Designing an antibody Fv against a DUF5615 domain-containing protein

The target is a DUF5615 domain-containing protein from Anaerolineae: MMRFLADENFNNEILRGLRRRVPDIDLTRIQDTELAGKPDTLILEWVAQHNYIVLSHDVNTMRGYFYERLNAELPVPGLFLVHEIKSVGAVIETLELIVLASDDTDWIGEIRYLPF

The starting Fv, with its heavy (H:) and light (L:) chains each numbered sequentially, is: VH: QVQLVESGGGVVRPGRSLRLSCAASGFTGIFEVSNWVRQAPGKGLEWVAYIGRRRGRKYYRDSVKGRFTISRDDSKNTLYLQMNSLRTEDTAVYYCAREPLVYDEDLDSDIWTPVWGLGTTVTVSS VL: DIVMTQSPLSLSVTPGEPASISCRSSQSEVDKKWKDFVDWYLQKPGHSPQLLIYLASNRYSGVPDRFSGSGSGTEYTLKISRVEAEDVGVYYCMQELKKSYTFGQGTKLEIK

Backbone model:
Amino acid sequence: MMRFLADENFNNEILRGLRRRVPDIDLTRIQDTELAGKPDTLILEWVAQHNYIVLSHDVNTMRGYFYERLNAELPVPGLFLVHEIKSVGAVIETLELIVLASDDTDWIGEIRYLPF
Amino acid sequence: QVQLVESGGGVVRPGRSLRLSCAASGFTGIFEVSNWVRQAPGKGLEWVAYIGRRRGRKYYRDSVKGRFTISRDDSKNTLYLQMNSLRTEDTAVYYCAREPLVYDEDLDSDIWTPVWGLGTTVTVSS
Amino acid sequence: DIVMTQSPLSLSVTPGEPASISCRSSQSEVDKKWKDFVDWYLQKPGHSPQLLIYLASNRYSGVPDRFSGSGSGTEYTLKISRVEAEDVGVYYCMQELKKSYTFGQGTKLEIK
């Protein structure tokens, strides 16, 4: 079962649209959890341990943390990066397809840029 | 542009049934109308039912659960509300509505434009 | 379980003066998930509702900039900086949660 964690600045238009199209999606925002305000390194360790796929607009910072963990031979999560100028509709359609067509293990340790 | 037109309202006695239809036109190939909302005379808006786009999951307010059934025919771009065992409390103007997804002016904006129908009146009286 | 409580329920405003409408969610601090998915609608007399503000603070396309939304947690506010005659109608907040939608009771705005 795929589990998504949206970082604190992720576009809520995408999240609201995705929840409407896939009502049973396991989707959590950092700001709605006790992880809000925690250091990113603690958050990344937690998501890797619990097999969350991270949704983020922060291409440079999140990619940097991903590679730091990889180089340290630590577990790495799945990471979906969304460029802020991309269409909200196209991103939602891509995520909907991913949820319908993928298993949770398909994306462990992967960085993917959305929309495809 | 995108238009929603409800029909099937009328005057009926308690315990009877009505079926509301919501016809959608002007969409560019994706049917997004998913909600029924009602407004009793002199009262505020009240959400009634929702149907999910892909899996077709149905959700109802508690007061209509078991009596009303929402459904959709994607081939006809039509949303339905079957209303059984009608009560006087169900008297209202019924609107169909597309939930607003936020506008994306660089792509197919018709999918994301908030749209409400014109309403159809249901009167339940003895 | 969730109730959206609007205040005031009725508002009489002199043209050119500001107006403010608040909306409070009964959702607890423990159940904070997705509570900022609050929209504001205006229903003018004889018309279907029209969207004004979405996701608490974003003005929908074509809505005059005298309308603004703010809020966080359980409290959300719609402000009209200078009320005009065309603003008459009933204002609703709506919270989208999980599998349902909840409207506030409505706030009727009238011109003095």

All structures and binding effects described here are computed, not measured.

1. What happens when two tryptophans give way to smaller rings, in H:W112Y and L:W34H? The pair is predicted to weaken binding, so the starting Fv remains the working design. H:W112 rests against target R21 and I92, while L:W34 lies across target L15, R19, L27 and R29 and hydrogen-bonds to the backbone of target D32. The variant cannot be placed reliably on the target. Smaller rings may cover these surfaces less well, but the round does not separate the two edits.

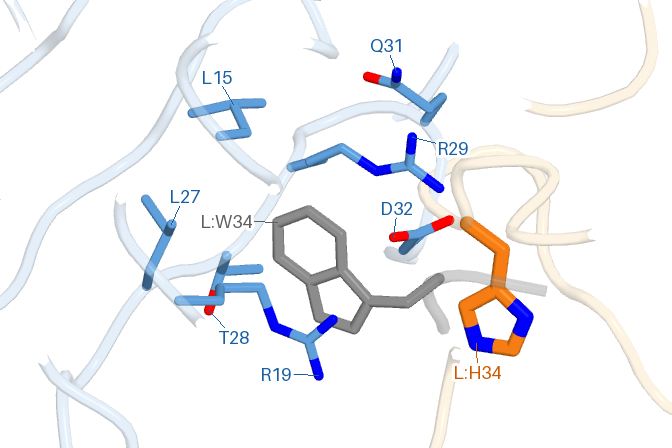
L:W34H is overlaid on the earlier pose near target L15, R19, L27, R29 and D32, with the old side chain gray, the new one orange and target residues blue. In every panel, a dashed line is a polar contact in that particular model; the description keeps to bonds found in a majority of the models.

2. Does it matter if a lysine shrinks to serine, in L:K35S? This edit is predicted to strengthen binding greatly, and it enters the working design. Both side chains only graze target R29, so direct contacts do not explain the gain. One possibility is that a short, uncharged residue sits more comfortably near that arginine than a long, positive one.

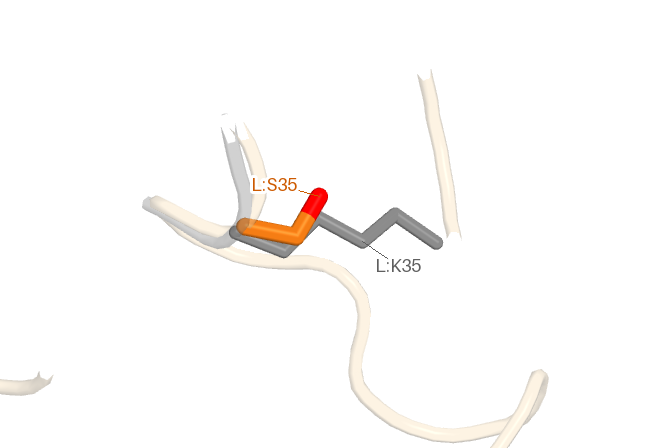
L:K35S is shown with no target residue near enough to draw.

3. How does the design respond to L:K33N with L:F37I? Binding is predicted to weaken sharply, and neither edit is kept. L:K33 leans on target D32, and the ring of L:F37 lies against target N12 and R16. The new contacts are too uncertain to read. A flat ring can stack on amide and guanidinium groups as branched isoleucine cannot, which may account for part of the loss, though the missing lysine could matter too.

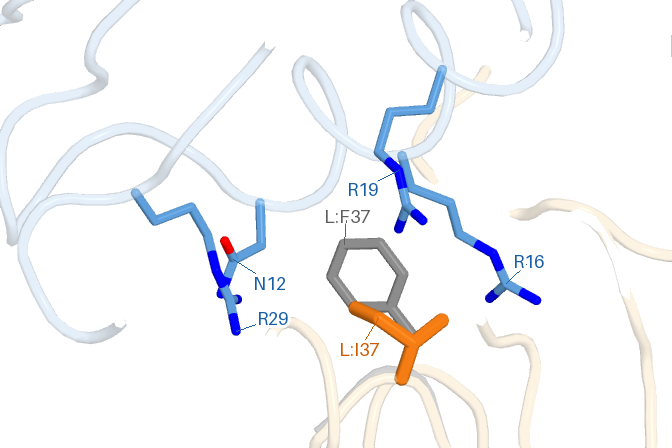
L:F37I appears beside target N12, R16, R19 and R29.

4. What comes of removing one ring and adding another, with H:Y103G and L:D36F? Together they are predicted to weaken binding greatly, leaving the working design unchanged. H:Y103 only brushes target E13 and S87, whereas L:D36 forms a salt bridge with target R29. The variant has no dependable bound structure. Phenylalanine cannot supply the lost negative charge, and glycine may loosen the third heavy-chain loop, so either edit could contribute.

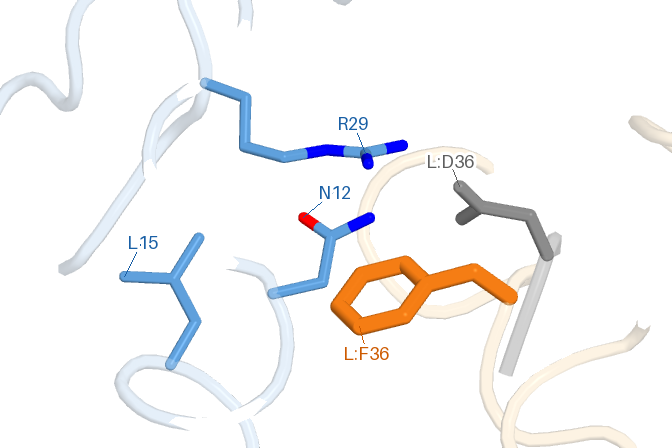
L:D36F is drawn with target N12, L15 and R29.

5. What if H:E105I is paired with L:S35Q? The combination is predicted to weaken binding substantially and is set aside. H:E105 has no lasting contact with the target, L:S35 scarcely reaches target R29, and the variant's placement is uncertain, so the contacts offer little explanation. Glutamine returns a long side chain to the place where shortening one helps in round 2, but trading an acid for a hydrophobic residue in the heavy chain may also be costly.

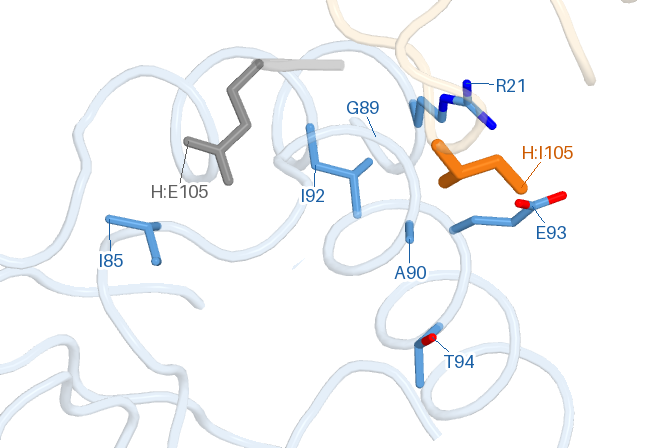
H:E105I is overlaid on the earlier pose, with target residues including R21, I85, I92 and E93.

6. What is the effect of neutralizing two aspartates, through L:D36N and L:D39S? This round is predicted to weaken binding severely, so both acids stay. L:D36 pairs with target R29 and L:D39 with target R16, each through a salt bridge. No trustworthy complex emerges for the variant. Asparagine and serine can still form hydrogen bonds, which suggests that the charge itself matters at one or both positions.

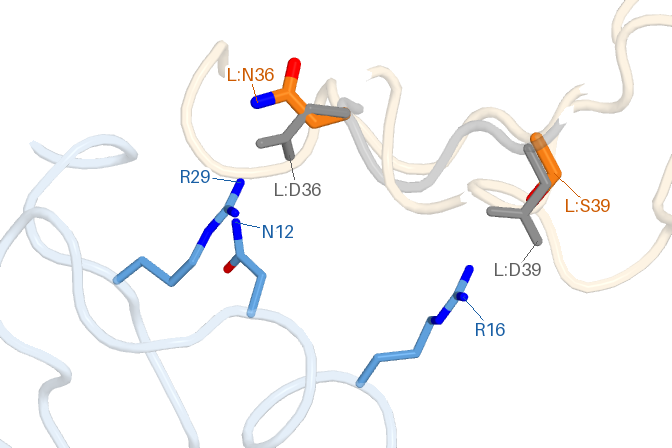
L:D36N and L:D39S are laid onto the earlier pose beside target N12, R16 and R29.

7. How does an added acid fare, in H:V102E? It is predicted to leave binding about the same and is not adopted. Although H:V102 touches target E13 in the starting complex, it has no consistent partner in the working design, and glutamate finds none either. A side chain that does not engage the target can plausibly change character at little cost.

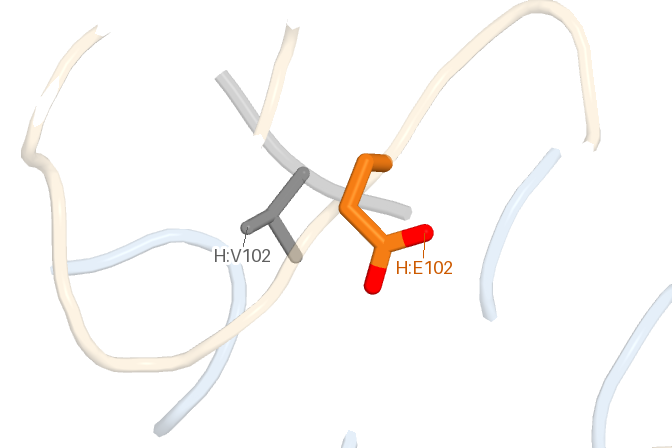
H:V102E is shown with the old binder laid onto the new pose and no target residue within drawing range.

8. What does L:D36F do on its own? Alone, it is predicted to weaken binding greatly, and aspartate is retained. The edit removes the charge that pairs with target R29, and the Fv no longer settles into a reliable pose. This clarifies round 4: the light-chain edit is enough for a large loss without H:Y103G. The likely cause is the broken salt bridge, perhaps compounded by the bulk of the ring.

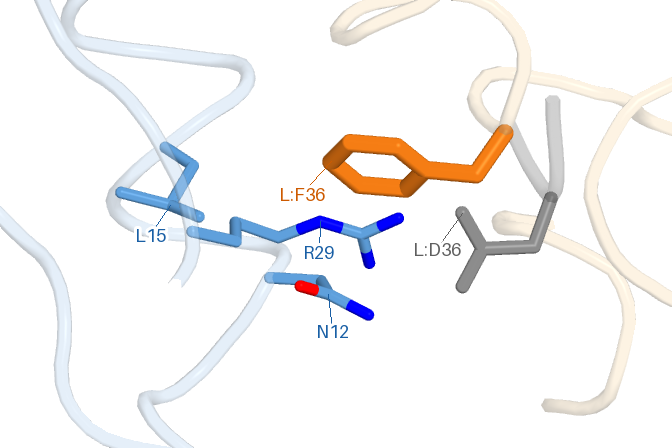
Target N12, L15 and R29 are shown around L:D36F.

9. What follows when a leucine becomes glutamine, in L:L55Q? Binding is predicted to weaken by a wide margin, so the edit is dropped. L:L55 sits against target N12, E13 and R16, all on one helix. Where glutamine would sit is unresolved. Its side chain reaches farther and is more flexible than leucine's, so it may fit poorly this close to the helix.

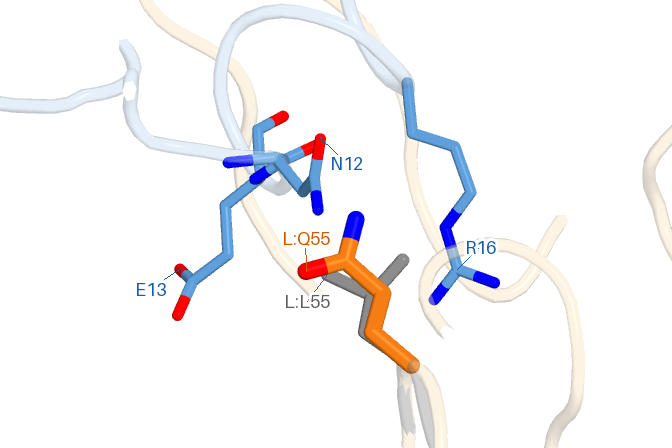
L:L55Q is superimposed on the earlier pose next to target N12, E13 and R16.

10. How do H:W112R and L:W34Y compare with the two tryptophans? They are predicted to weaken binding drastically, and neither goes forward. In the working design H:W112 only skims target E13, while L:W34 covers target L15, R19, L27, T28 and R29 and bonds to the backbone of target D32. The variant's contacts cannot be assigned. Losing the broad light-chain ring seems the likelier cause, although an extra arginine near this arginine-rich surface could also hurt.

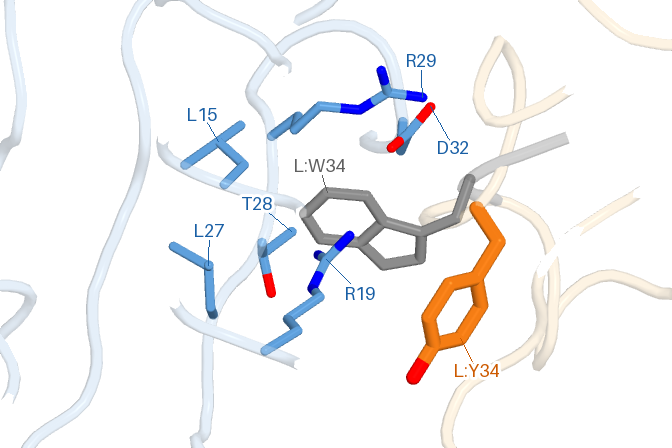
L:W34Y is seen among target L15, R19, L27, T28, R29 and D32.

11. What about L:W34Q alongside L:F37Y? These edits are predicted to weaken binding greatly, and the working design stands. L:W34 spans the patch around target L15, R19 and R29, and L:F37 meets target N12 and R16. No convincing pose is found after the exchange. Glutamine keeps a hydrogen-bond donor but gives up the ring, and tyrosine adds a hydroxyl that needs room, so either could disturb the fit.

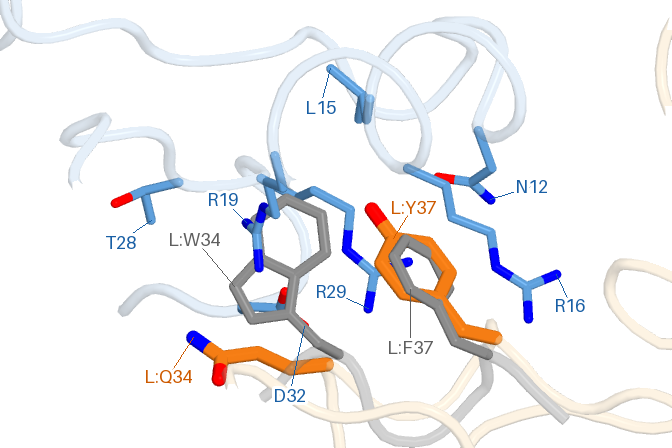
L:W34Q and L:F37Y appear with target N12, L15, R16, R19, T28, R29 and D32.

12. Where does H:R54K with L:L55N take the design? The pair is predicted to strengthen binding, and both edits join L:K35S in the working design. H:K54 keeps the arginine's salt bridge to target E96 but not its packing there. L:N55 trades leucine's contacts with target N12, E13 and R16 for a hydrogen bond to R16. Asparagine is one carbon shorter than the glutamine of round 9 and may place its amide better, though neither edit can be credited alone.

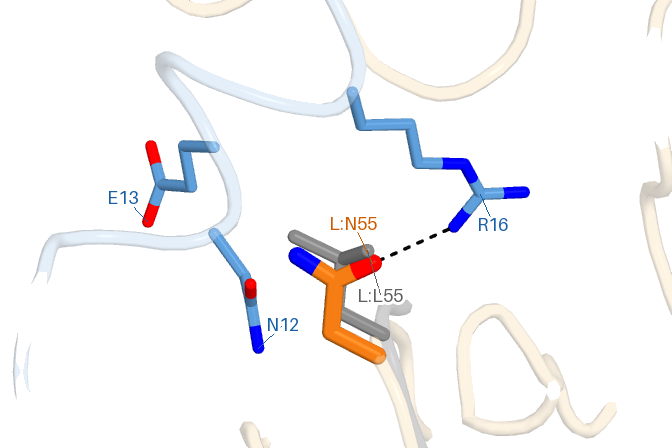
L:L55N is drawn beside target N12, E13 and R16.

13. What happens if H:K54R restores the arginine while L:K98P introduces a proline? Binding is predicted to weaken sharply, so both lysines remain. The salt bridge from H:K54 to target E96 becomes one from H:R54 to target E93, and L:P98 loses the lysine's faint touch on target R19. The whole pose shifts: L:K33 moves from target D32 to R19, L:F37 picks up target L15, and L:W34 loses target L15 and L27. Proline may reshape its loop and displace these neighbors, but it is not tested separately.

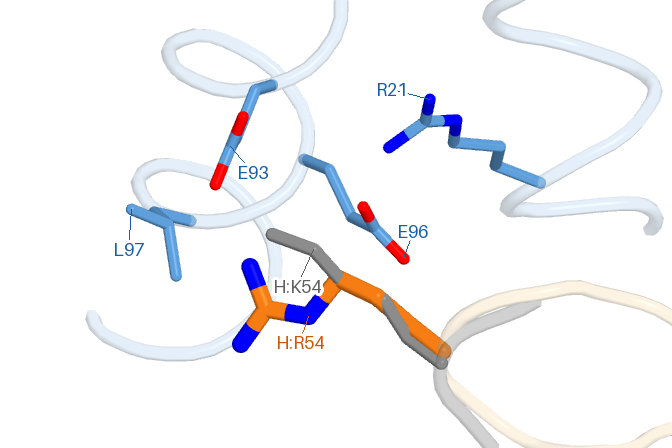
H:K54R is shown near target R21, E93, E96 and L97, with the old binder laid onto the new pose.

14. Does the length of an acid matter, in H:E105D? Predicted binding is essentially unchanged, and glutamate stays. H:E105 has a glancing contact with target S87, and aspartate has no stable partner. Elsewhere, H:E32 loses a salt bridge to target R21, and H:K54 comes close to that same positive residue. These changes look unfavorable, so the even result suggests that they carry little weight here.

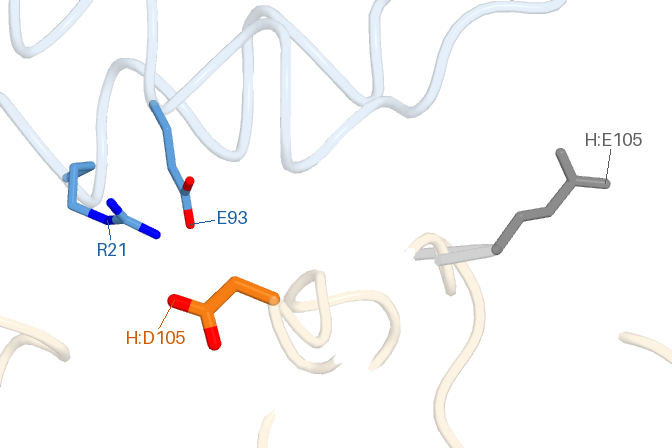
H:E105D appears with target R21 and E93, the old binder overlaid on the new pose.

15. What does exchanging an arginine for tyrosine do, in H:R53Y? It is predicted to strengthen binding and is carried forward. H:R53 holds its positive charge close to target R21, whereas H:Y53 makes no persistent target contact. The gain therefore seems to come from relieving repulsion, a way for an edit to help without adding any interaction.

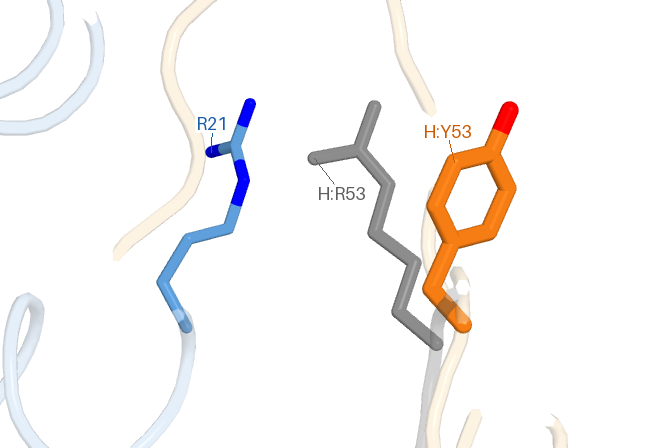
H:R53Y is drawn with target R21.

16. How does tyrosine serve in place of a lysine, in L:K32Y? Here it is predicted to weaken binding greatly, and the edit is left out. Either residue makes only marginal contact with target D32, but in the variant nearby L:W34 loses its contact with target T28. The ring may disturb the loop that presents the tryptophan, although so small a change in contacts does not fully explain the loss.

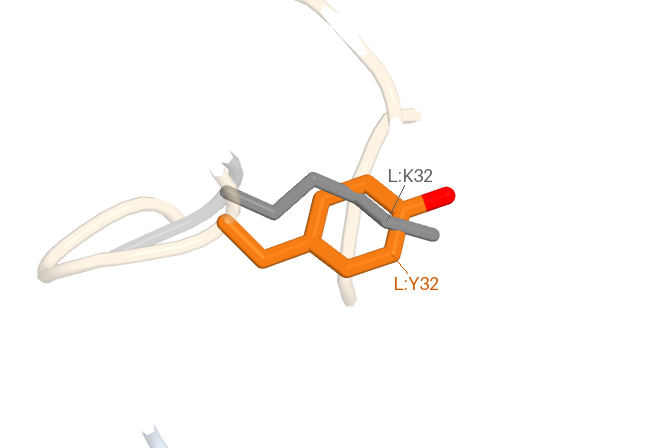
L:K32Y is pictured without target residues, as none lies close enough.

17. What is the result of L:W34N by itself? The edit is predicted to weaken binding severely, so tryptophan is kept. L:W34 contacts target L15, R19, L27, T28 and R29 and the backbone of D32, while the asparagine variant yields no reliable arrangement. Unlike rounds 1, 10 and 11, this one isolates the position. A small amide can donate a hydrogen bond but probably cannot replace a wide ring lying on leucines and arginine stems.

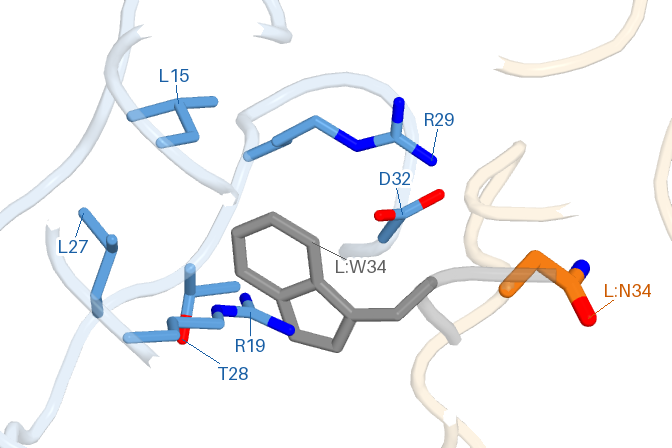
L:W34N is shown among target L15, R19, L27, T28, R29 and D32.

The best design overall comes from round 15, carries H:R53Y, H:R54K, L:K35S and L:L55N, and is predicted to bind far more strongly than the start: VH: QVQLVESGGGVVRPGRSLRLSCAASGFTGIFEVSNWVRQAPGKGLEWVAYIGYKRGRKYYRDSVKGRFTISRDDSKNTLYLQMNSLRTEDTAVYYCAREPLVYDEDLDSDIWTPVWGLGTTVTVSS VL: DIVMTQSPLSLSVTPGEPASISCRSSQSEVDKKWSDFVDWYLQKPGHSPQLLIYNASNRYSGVPDRFSGSGSGTEYTLKISRVEAEDVGVYYCMQELKKSYTFGQGTKLEIK

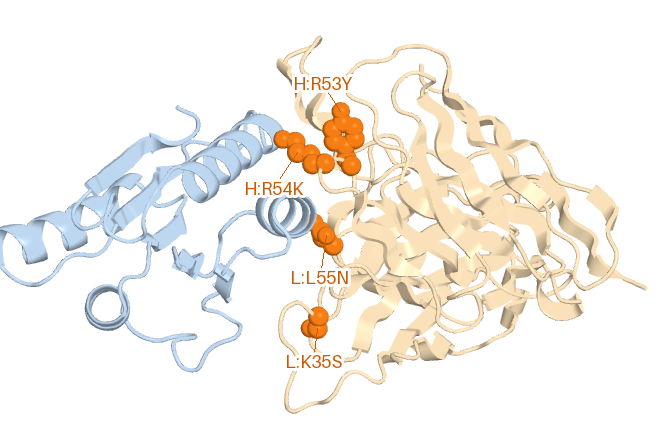
The whole final complex has the target in pale blue, the binder in pale orange and the side chains that differ from the start as orange spheres.

The predictions favor a binder that meets this target's arginines with acids and aromatic rings. In the confidently modelled final interface, the light chain supplies most of them. L:D36 pairs with target R29 and hydrogen-bonds to target N12, L:D39 pairs with target R16, and L:E96 bridges target R16 and R20. L:W34 covers the patch from target L15 and R19 across to the L27–R29 strand, and L:F37 lies on target N12 and R16. Of these, the tryptophan at L:34 and the acid at L:36 have the support of single edits.

Around this core, the short amide of L:N55 bonds to target R16, L:Y54 bonds to target E13, L:K33 rests on target D32, and H:R57 lies against target P23 while pairing with D24. The case for L:Y54, L:E96 and H:R57 rests on modelled contacts alone, since none is edited.

The predictions also favor a small, neutral residue at L:35 and an uncharged one at H:53, near target R21. They argue against shrinking L:W34, neutralizing the acids that face target arginines, placing glutamine at L:55 or putting tyrosine at L:32.